# Nanobody variants against a small secreted protein from Sordariomycetes

The site on this small secreted protein from Sordariomycetes poses a mixed chemical problem. Its strands are rich in serine and threonine, while the adjoining loops carry aromatic rings and amides, so a nanobody has to cover nonpolar surface while satisfying the polar groups it buries. None of these binders has been made or tested, and all structures and binding effects are predictions.

Target sequence: MKFTTSLFALAAATGAVAAPSTPLEAVSMMVATPMWTIESMQRTCDKPDTTCTWNFKINTGSGAATACKYVVKASKNASQANGGPVKCGTFTVTSGWSGQFGPDNGFTTLSVVSNKKQIVYPSYTDKQVSGGKVVKPDQKYAPASLP

Starting nanobody: QVQLVESGGGLVQPGGSLRLSCAASGFTFATAPAYRMGWFRQAPGQGLEAVAAIALGTGKTYYADSVKGRFTISRDNSKNTLYLQMNSLRAEDTAVYYCAAKKISNGSPGDDYDYWGQGTLVTVSS

Co-folded model of the target and the binder:
């Protein structure tokens, strides 16, 4: 069979997926990593900011997504507090807040660890989760292996 | 054995541009999604200020308000190198600039970075 090598300028994959001209498509295919999706992330904090609840689902691409209710408590400023560990099904969730870029640029990084020693580090700015809004679109992450 | 080596500092006039580089060894950007890298600076007589950061796993970037719109953090996985493109430079940008790396472990409870370069001096002066 003659390979007709069409140079993709910007196109999505064709048939046997010709060599992509866009780095994003090529990188995605070369990594071949099952992505995890953190679905419907929502943080709701009480009025005194002493309890923040993160509701989301963990979708690893195999089986049903795992619902997680992850609660962070602090005597003050729970929206800026570290949290966990908390079990969500077979996953363990922890989190850390960072104010290193000033109070208007705060963000939280979570760690989500499976019982198979795979981990993702979802992260959300305070602005993304403000007012209890659901983060859209859902965020996807390539898992890493823990030793 | 993580090592970070900054380069690209120098003297530049106000309004000018400069690109800093940070060559990393001891881990590979393409296979280390657990790292967040950053640029910090310390002006004479001042404390350490976080300038920008990038999560290697997602490419998500963070900036201090003082540099938003003027500075761009980026990386080149094939060269294992972090960059800071600095445009529209001002006298208050004069500082020693440090590259840093944080291995994100079970949660990210603090702002302590694990590995630091030795710094590169940027002077913005007419």
């Amino acid at each position: 069979m003659k390979f007709t090598t069409s140079l993709f300028a910007l196109a999505a994959a064709t048939g046997a997926v010709a060599a992509p001209s866009t780095p994003l498509e090529a990188v995605s295919m070369m990594v071949a990593t099952p992505m995890w999706t953190i679905e419907s992330m929502q943080r709701t904090c009480d009025k005194p900011d002493t309890t923040c609840t993160w509701n989301f689902k963990i979708n690893t691409g195999s089986g049903a997504a795992t619902a997680c209710k992850y609660v962070v408590k602090a005597s003050k400023n729970a929206s800026q507090a570290n949290g966990g560990p908390v079990k969500c099904g077979t996953f363990t969730v922890t989190s850390g807040w960072s104010g290193q870029f000033g109070p208007d640029n705060g963000f939280t990084t979570l760690s989500v660890v499976s019982n198979k020693k795979q981990i993702v580090y979802p992260s959300y700015t305070d602005k993304q989760v403000s007012g209890g809004k659901v983060v859209k679109p859902d965020q996807k992450y390539a898992p890493a292996s823990l030793p | 054995q993580v090592q970070l080596v900054e380069s690209g500092g120098g003297l530049v006039q106000p309004g000018g541009s400069l690109r800093l580089s940070c060559a990393a060894s001891g881990f590979t950007f393409a296979t280390a999604p657990a790292y967040r890298m950053g640029w910090f600076r310390q002006a004479p007589g001042q404390g350490l200020e976080a300038v920008a950061a990038i999560a290697l796993g997602t490419g998500k970037t963070y900036y201090a308000d003082s540099v938003k719109g003027r500075f761009t953090i980026s990386r080149d996985n094939s060269k294992n190198t972090l960059y800071l493109q600095m445009n529209s430079l001002r006298a208050e940008d004069t500082a020693v600039y440090y590259c840093a790396a944080k291995k994100i472990s079970n949660g990210s409870p603090g702002d302590d970075y694990d590995y630091w370069g030795q710094g590169t001096l940027v002077t913005v002066s007419s």

In the starting model, binder Y62 lies against target F101 and F107, binder A34 and I104 meet target Y121, and binder D111 and Y113 hydrogen-bond to target Q100. Every substitution is in the binder, and each mutant is compared with the parent sequence, meaning the best design so far.

1. Y62Q/S105W/G107N/D111Y is expected to be a much weaker binder. It cannot be placed reliably on the target, so only the old contacts can be read. Y62Q removes the ring lying against target F101 and F107, and D111Y replaces the carboxylate bonded to target S98 and Q100. Either could matter, as could the added bulk at binder positions 105 and 107.

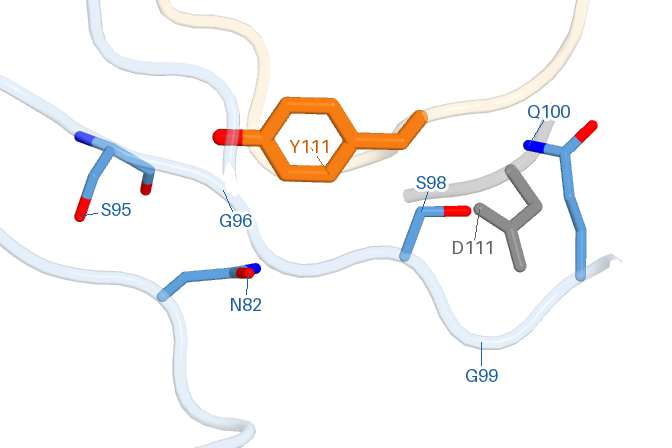
D111Y laid onto the parent pose near target S98, G99 and Q100, with the old side chain gray, the new one orange and target residues blue. These views use one predicted model apiece and draw its polar contacts as dashes; only those that persist from model to model count as bonds in the text.

2. With Y62F/S105K/G110H/Y113D, a much weaker binder is again expected, and no dependable complex emerges. Phenylalanine keeps the ring at binder position 62 but lacks the hydroxyl that bonds to target S123, while Y113D removes a partner of target Q100. These effects cannot be separated from those of the other CDR3 substitutions.

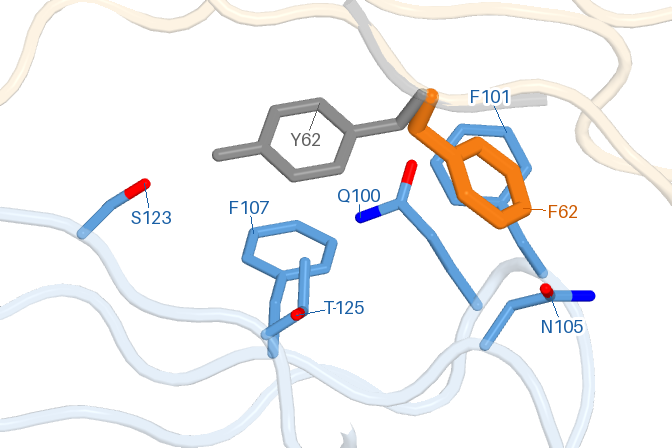
Y62F laid onto the parent pose, with target F101, F107 and S123.

3. R36H, in CDR1, is expected to bind about as well as the parent sequence, which is retained. Arginine rests against target F107 and hydrogen-bonds to target T109, whereas the shorter histidine only grazes F107. The pose shifts, and binder D111 loses its bond to target Q100. These contacts appear dispensable here, unless the shift compensates for them.

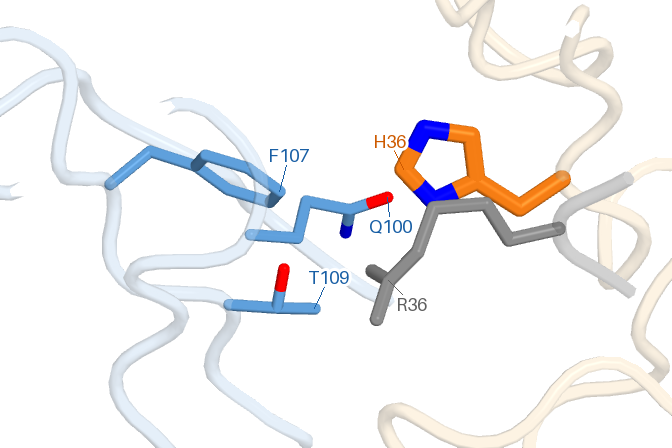
R36H beside target Q100, F107 and T109.

4. Y113F, in CDR3, is expected to give a far weaker binder, with no settled position on the target. The substitution removes only the hydroxyl of a tyrosine that hydrogen-bonds to target Q100. This suggests that the polar tip matters and that the ring alone is insufficient.

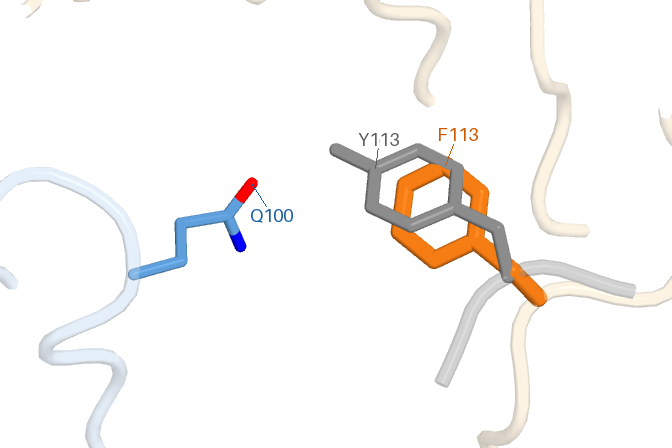
Y113F superimposed on the parent pose next to target Q100.

5. For D111N, also in CDR3, the expectation is a much weaker binder. Aspartate fits against target S98 and Q100 and hydrogen-bonds to them, but the mutant has no trustworthy pose. Asparagine is nearly the same size, so the likely loss is the charge or the carboxylate's pattern of hydrogen-bond acceptors.

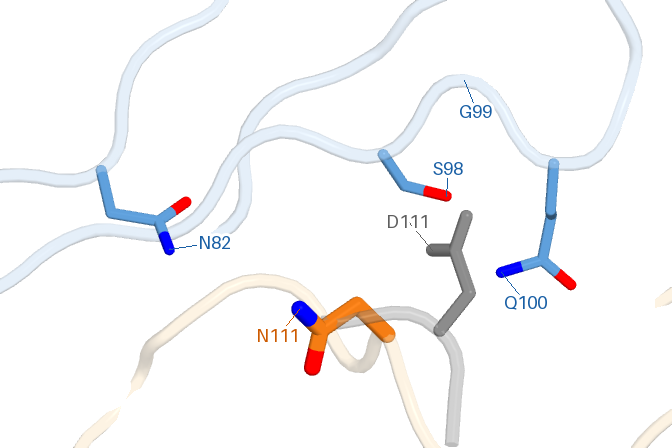
D111N laid onto the parent pose near target N82, S98, G99 and Q100.

6. K60Q/G107N/S108D/Y113T is expected to be a far weaker binder, and its placement is uncertain. In the parent sequence, binder K60 bonds to target Q128 and the S123 backbone, and the backbone of binder G107 bonds to target T94. Given mutant 4, losing binder Y113 might suffice to explain the result, though the other substitutions may contribute.

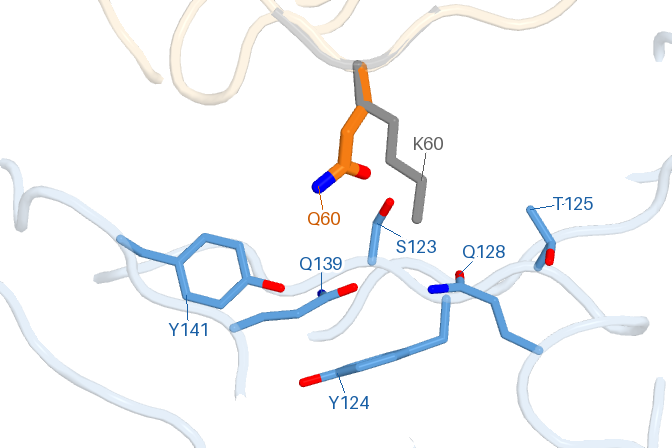
K60Q superimposed on the parent pose, with target S123, T125 and Q128.

7. A much weaker binder is expected from D111Q, which yields no reliable complex. Glutamine removes the charge and lengthens the side chain facing target S98 and Q100. Since both amides fare badly, the simplest inference is that this position favors the carboxylate.

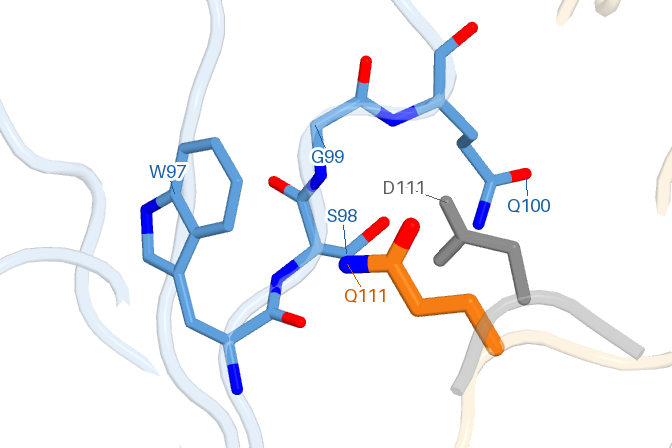
D111Q laid onto the parent pose beside target W97, S98, G99 and Q100.

8. G110L is expected to make a far weaker binder, with no credible pose. This CDR3 glycine has no persistent contact with the target, so the contacts do not explain the result. The loop may need a backbone conformation suited to glycine, or may lack room for leucine.

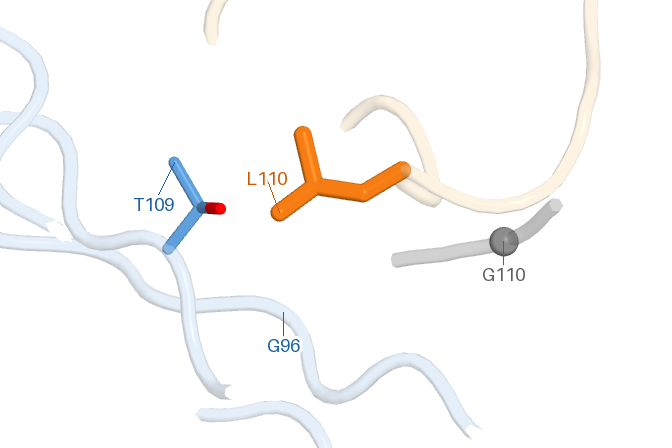
G110L superimposed on the parent pose near target G96 and T109.

9. P109L is expected to be a much stronger binder and becomes the parent sequence. Proline only brushes target N82, G96 and W97, whereas leucine reaches from CDR3 across target T94, S95 and G96 and meets Y121. Small strand residues beside an aromatic ring plausibly offer both room and surface for a longer nonpolar side chain. The pose shifts, giving up hydrogen bonds from the binder G107 backbone to target T94 and from binder D111 to target Q100, but the new packing apparently outweighs them.

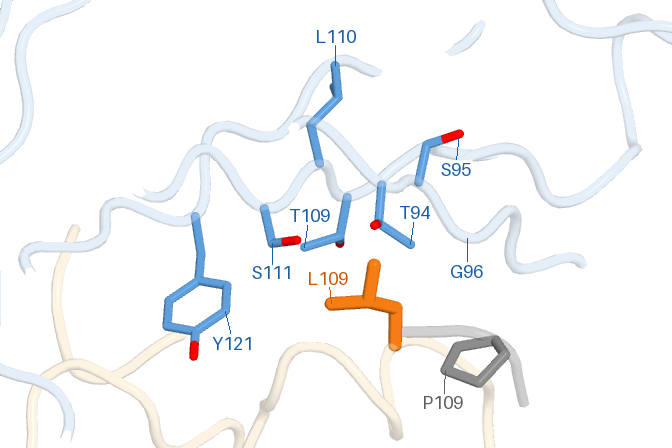
P109L, with the old binder laid onto the new pose, near target T94, S95, G96 and Y121.

10. With I104L, a much stronger binder is expected, and the substitution is carried forward. Either isomer lies against target Y121 and hydrogen-bonds to it through the backbone, so the visible differences lie elsewhere in CDR3. As the pose shifts, binder N106 trades a hydrogen bond to target S111 for contact with target V113, and binder L109 leaves target G96 and gains target T109. Moving the side-chain branch away from the backbone may let the loop seat better.

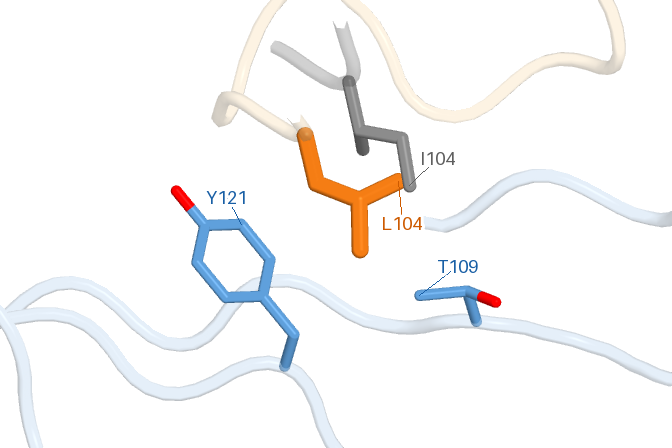
I104L beside target T109 and Y121.

11. A53Q, in CDR2, is expected to be a much weaker binder. The alanine methyl sits against target F101, and the mutant cannot be positioned with confidence. A longer, polar side chain probably crowds that ring or buries an amide without a partner.

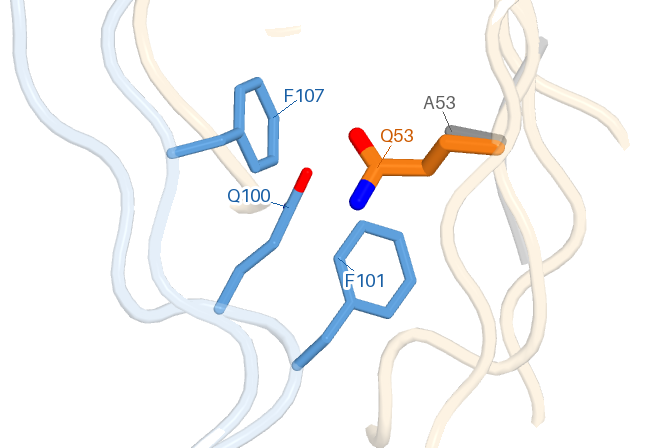
A53Q laid onto the parent pose, with target Q100, F101 and F107.

12. From P33V/K60Q/N106E/L109F, a weaker binder is expected. Binder V33 contacts target A144, Q60 bonds to target S123 and Q128, and F109 covers the leucine's patch plus target G96. However, binder E106 lacks the backbone bond to target T94, though it still meets target V113, and binder D111 no longer nestles against target S98. Wider coverage is evidently no guarantee of improvement, but no single substitution can be blamed.

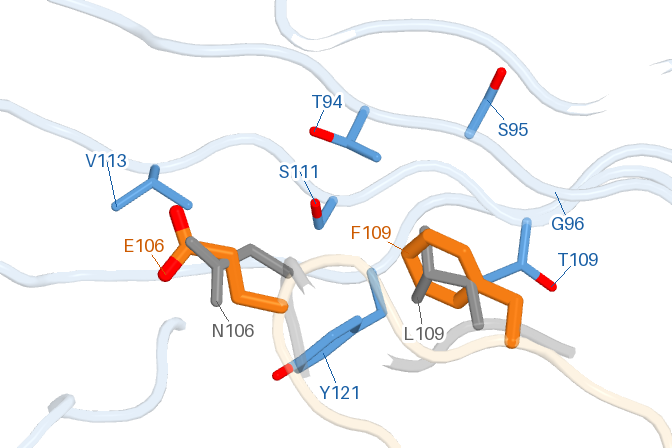
L109F and N106E among target T94, G96, V113 and Y121.

13. K60Q alone is expected to leave binding essentially unchanged, and the parent sequence keeps its lysine. The hydrogen bonds to target Q128 and the S123 backbone give way to glancing contact with target S123, T125 and Q128. These CDR2 bonds seem to add little, perhaps because water replaces them readily. K60Q by itself is therefore an unlikely explanation for mutant 12.

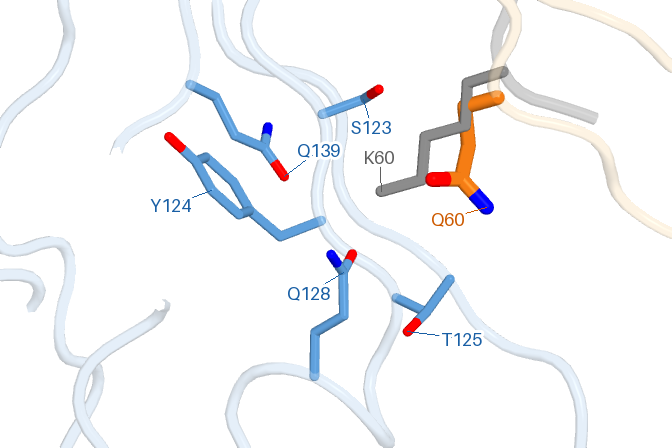
K60Q near target S123, T125 and Q128.

14. P33V/R36M/N106Y/L109A is expected to be a far weaker binder. Leucine spans target T94, S95, T109, L110, S111 and Y121, while alanine merely skims target G96 and W97. Binder M36 stays against target F107 without bonding to target T109, Y106 meets target T94 and V113 without the backbone bond, and V33 contacts target A144. In light of mutant 9, the lost leucine is the leading suspect, although it is not isolated here.

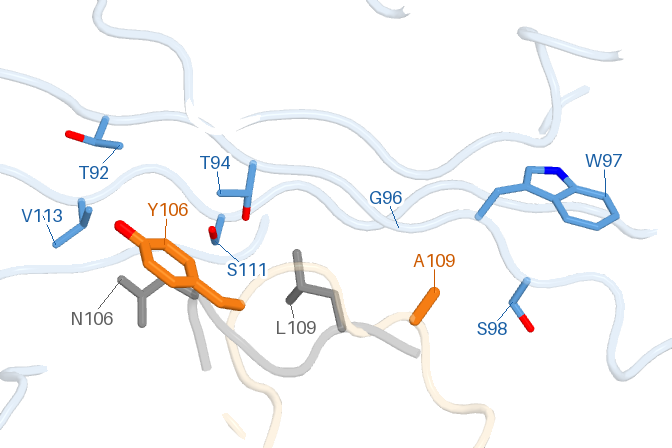
L109A and N106Y with target T94, G96, W97 and V113.

15. T31N/A34D/T58G/N106P is expected to be a stronger binder, and all four substitutions enter the parent sequence. Binder P106 keeps the backbone bond to target T94 and rests on target I119 instead of V113, and its ring may also stiffen CDR3. Binder D34 retains target Y121 and adds A144, G58 largely lets go of target Y141, and position 31 still makes no lasting contact. Elsewhere, binder P33 settles against target A142, L109 regains target G96, and K60 loses its bond to the target S123 backbone. The gain belongs to the set as a whole.

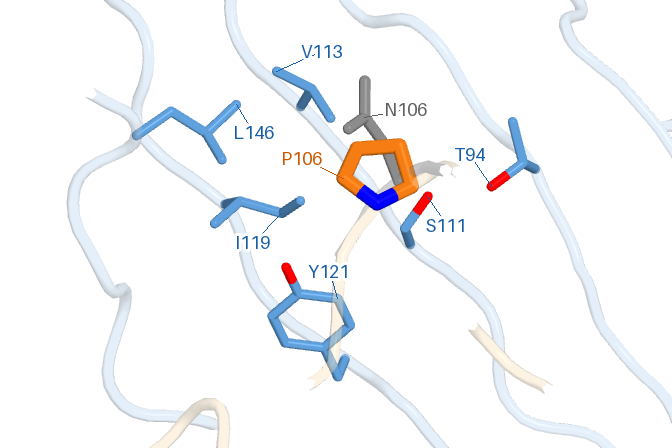
N106P near target T94, V113 and I119.

16. For D34Y/L104N/S105F/Y113Q, a much weaker binder is expected, with no well-defined complex. Binder D34 and L104 both lie against target Y121, with S105 at its fringe, so the mutant brings bulky rings to this patch and makes a nonpolar contact polar. It also replaces the tyrosine bonded to target Q100. Any of these could be damaging.

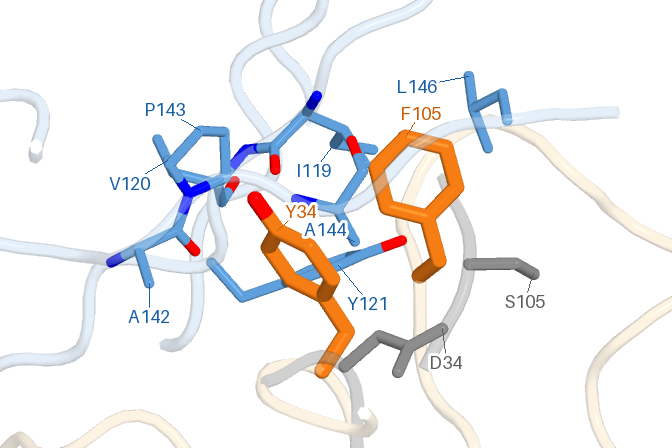
D34Y and S105F laid onto the parent pose near target I119, Y121 and A144.

17. D34N/R36M/K60N/L109F is expected to yield a weaker binder. Binder F109 gains target T94 but gives up target S111 and Y121. Binder N34 loses target A144, M36 loses the bond to target T109, and N60 bonds to target S123 instead of Q128. Meanwhile binder D111 recovers its bond to target Q100 but loses its packing against S98. That loss occurs in both mutants containing L109F, hinting that the ring disturbs the loop, although neither tests it alone.

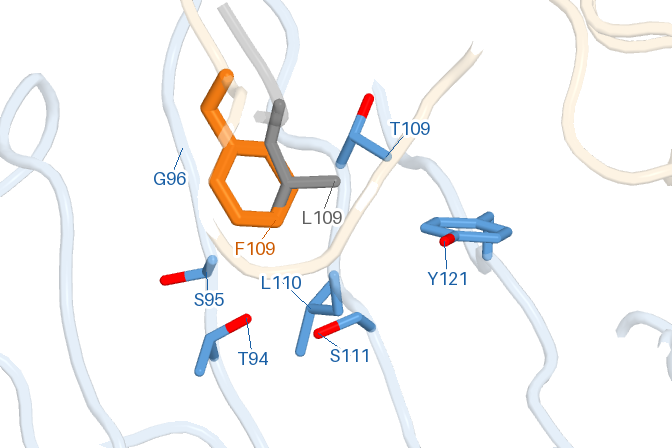
L109F among target T94, S95, G96, T109, S111 and Y121.

18. Y113R is expected to be a far weaker binder and is not kept. Arginine can donate hydrogen bonds, yet no reliable pose results when it replaces the tyrosine facing target Q100. Together with Y113F, this suggests a need for a hydroxyl held at the reach and angle that the ring provides.

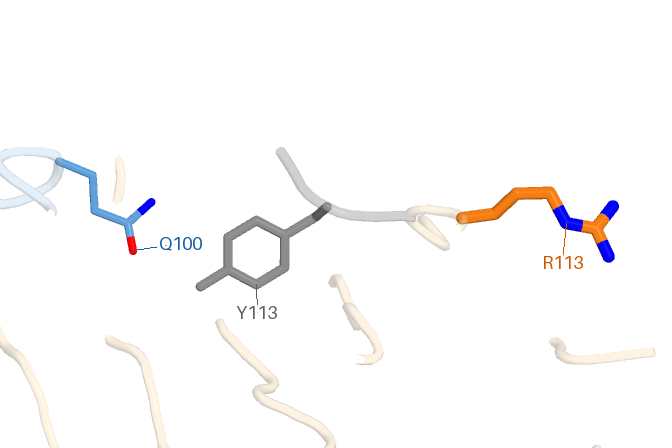
Y113R superimposed on the parent pose beside target Q100.

The best design in the series is mutant 15, which carries T31N/A34D/T58G/I104L/N106P/P109L and is expected to be a much stronger binder than the starting nanobody.

Final sequence: QVQLVESGGGLVQPGGSLRLSCAASGFTFANAPDYRMGWFRQAPGQGLEAVAAIALGGGKTYYADSVKGRFTISRDNSKNTLYLQMNSLRAEDTAVYYCAAKKLSPGSLGDDYDYWGQGTLVTVSS

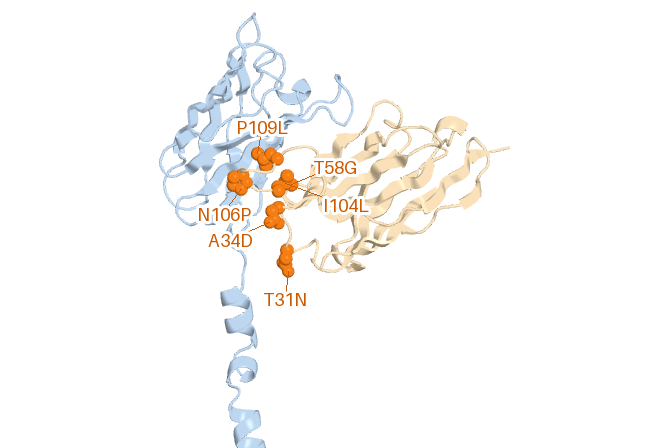
The whole final complex, with the target pale blue, the binder pale orange and the side chains that differ from the start as orange spheres.

The predictions favor a CDR3 that combines aliphatic packing with precise polar contacts. Leucine is preferred at binder position 104, against target Y121, and at 109, across target S95, G96, T109, S111 and Y121. Position 111 calls for aspartate, facing target S98 and Q100, position 113 for tyrosine, bonded to Q100, and position 110 for glycine. Each preference rests on at least one single substitution, whereas binder P106 and D34 are supported only as part of a group.

Outside CDR3, the models favor a small side chain at binder position 53, against target F101. Binder Y62 covers target F101 and F107 and seems worth keeping, though it is never varied alone, while positions 36 and 60 tolerate histidine and glutamine respectively. The changes to avoid, on these predictions, are added bulk at binder 53 or 110, an amide at 111, loss of the tyrosine at 113, and probably a side chain much smaller or larger than leucine at 109.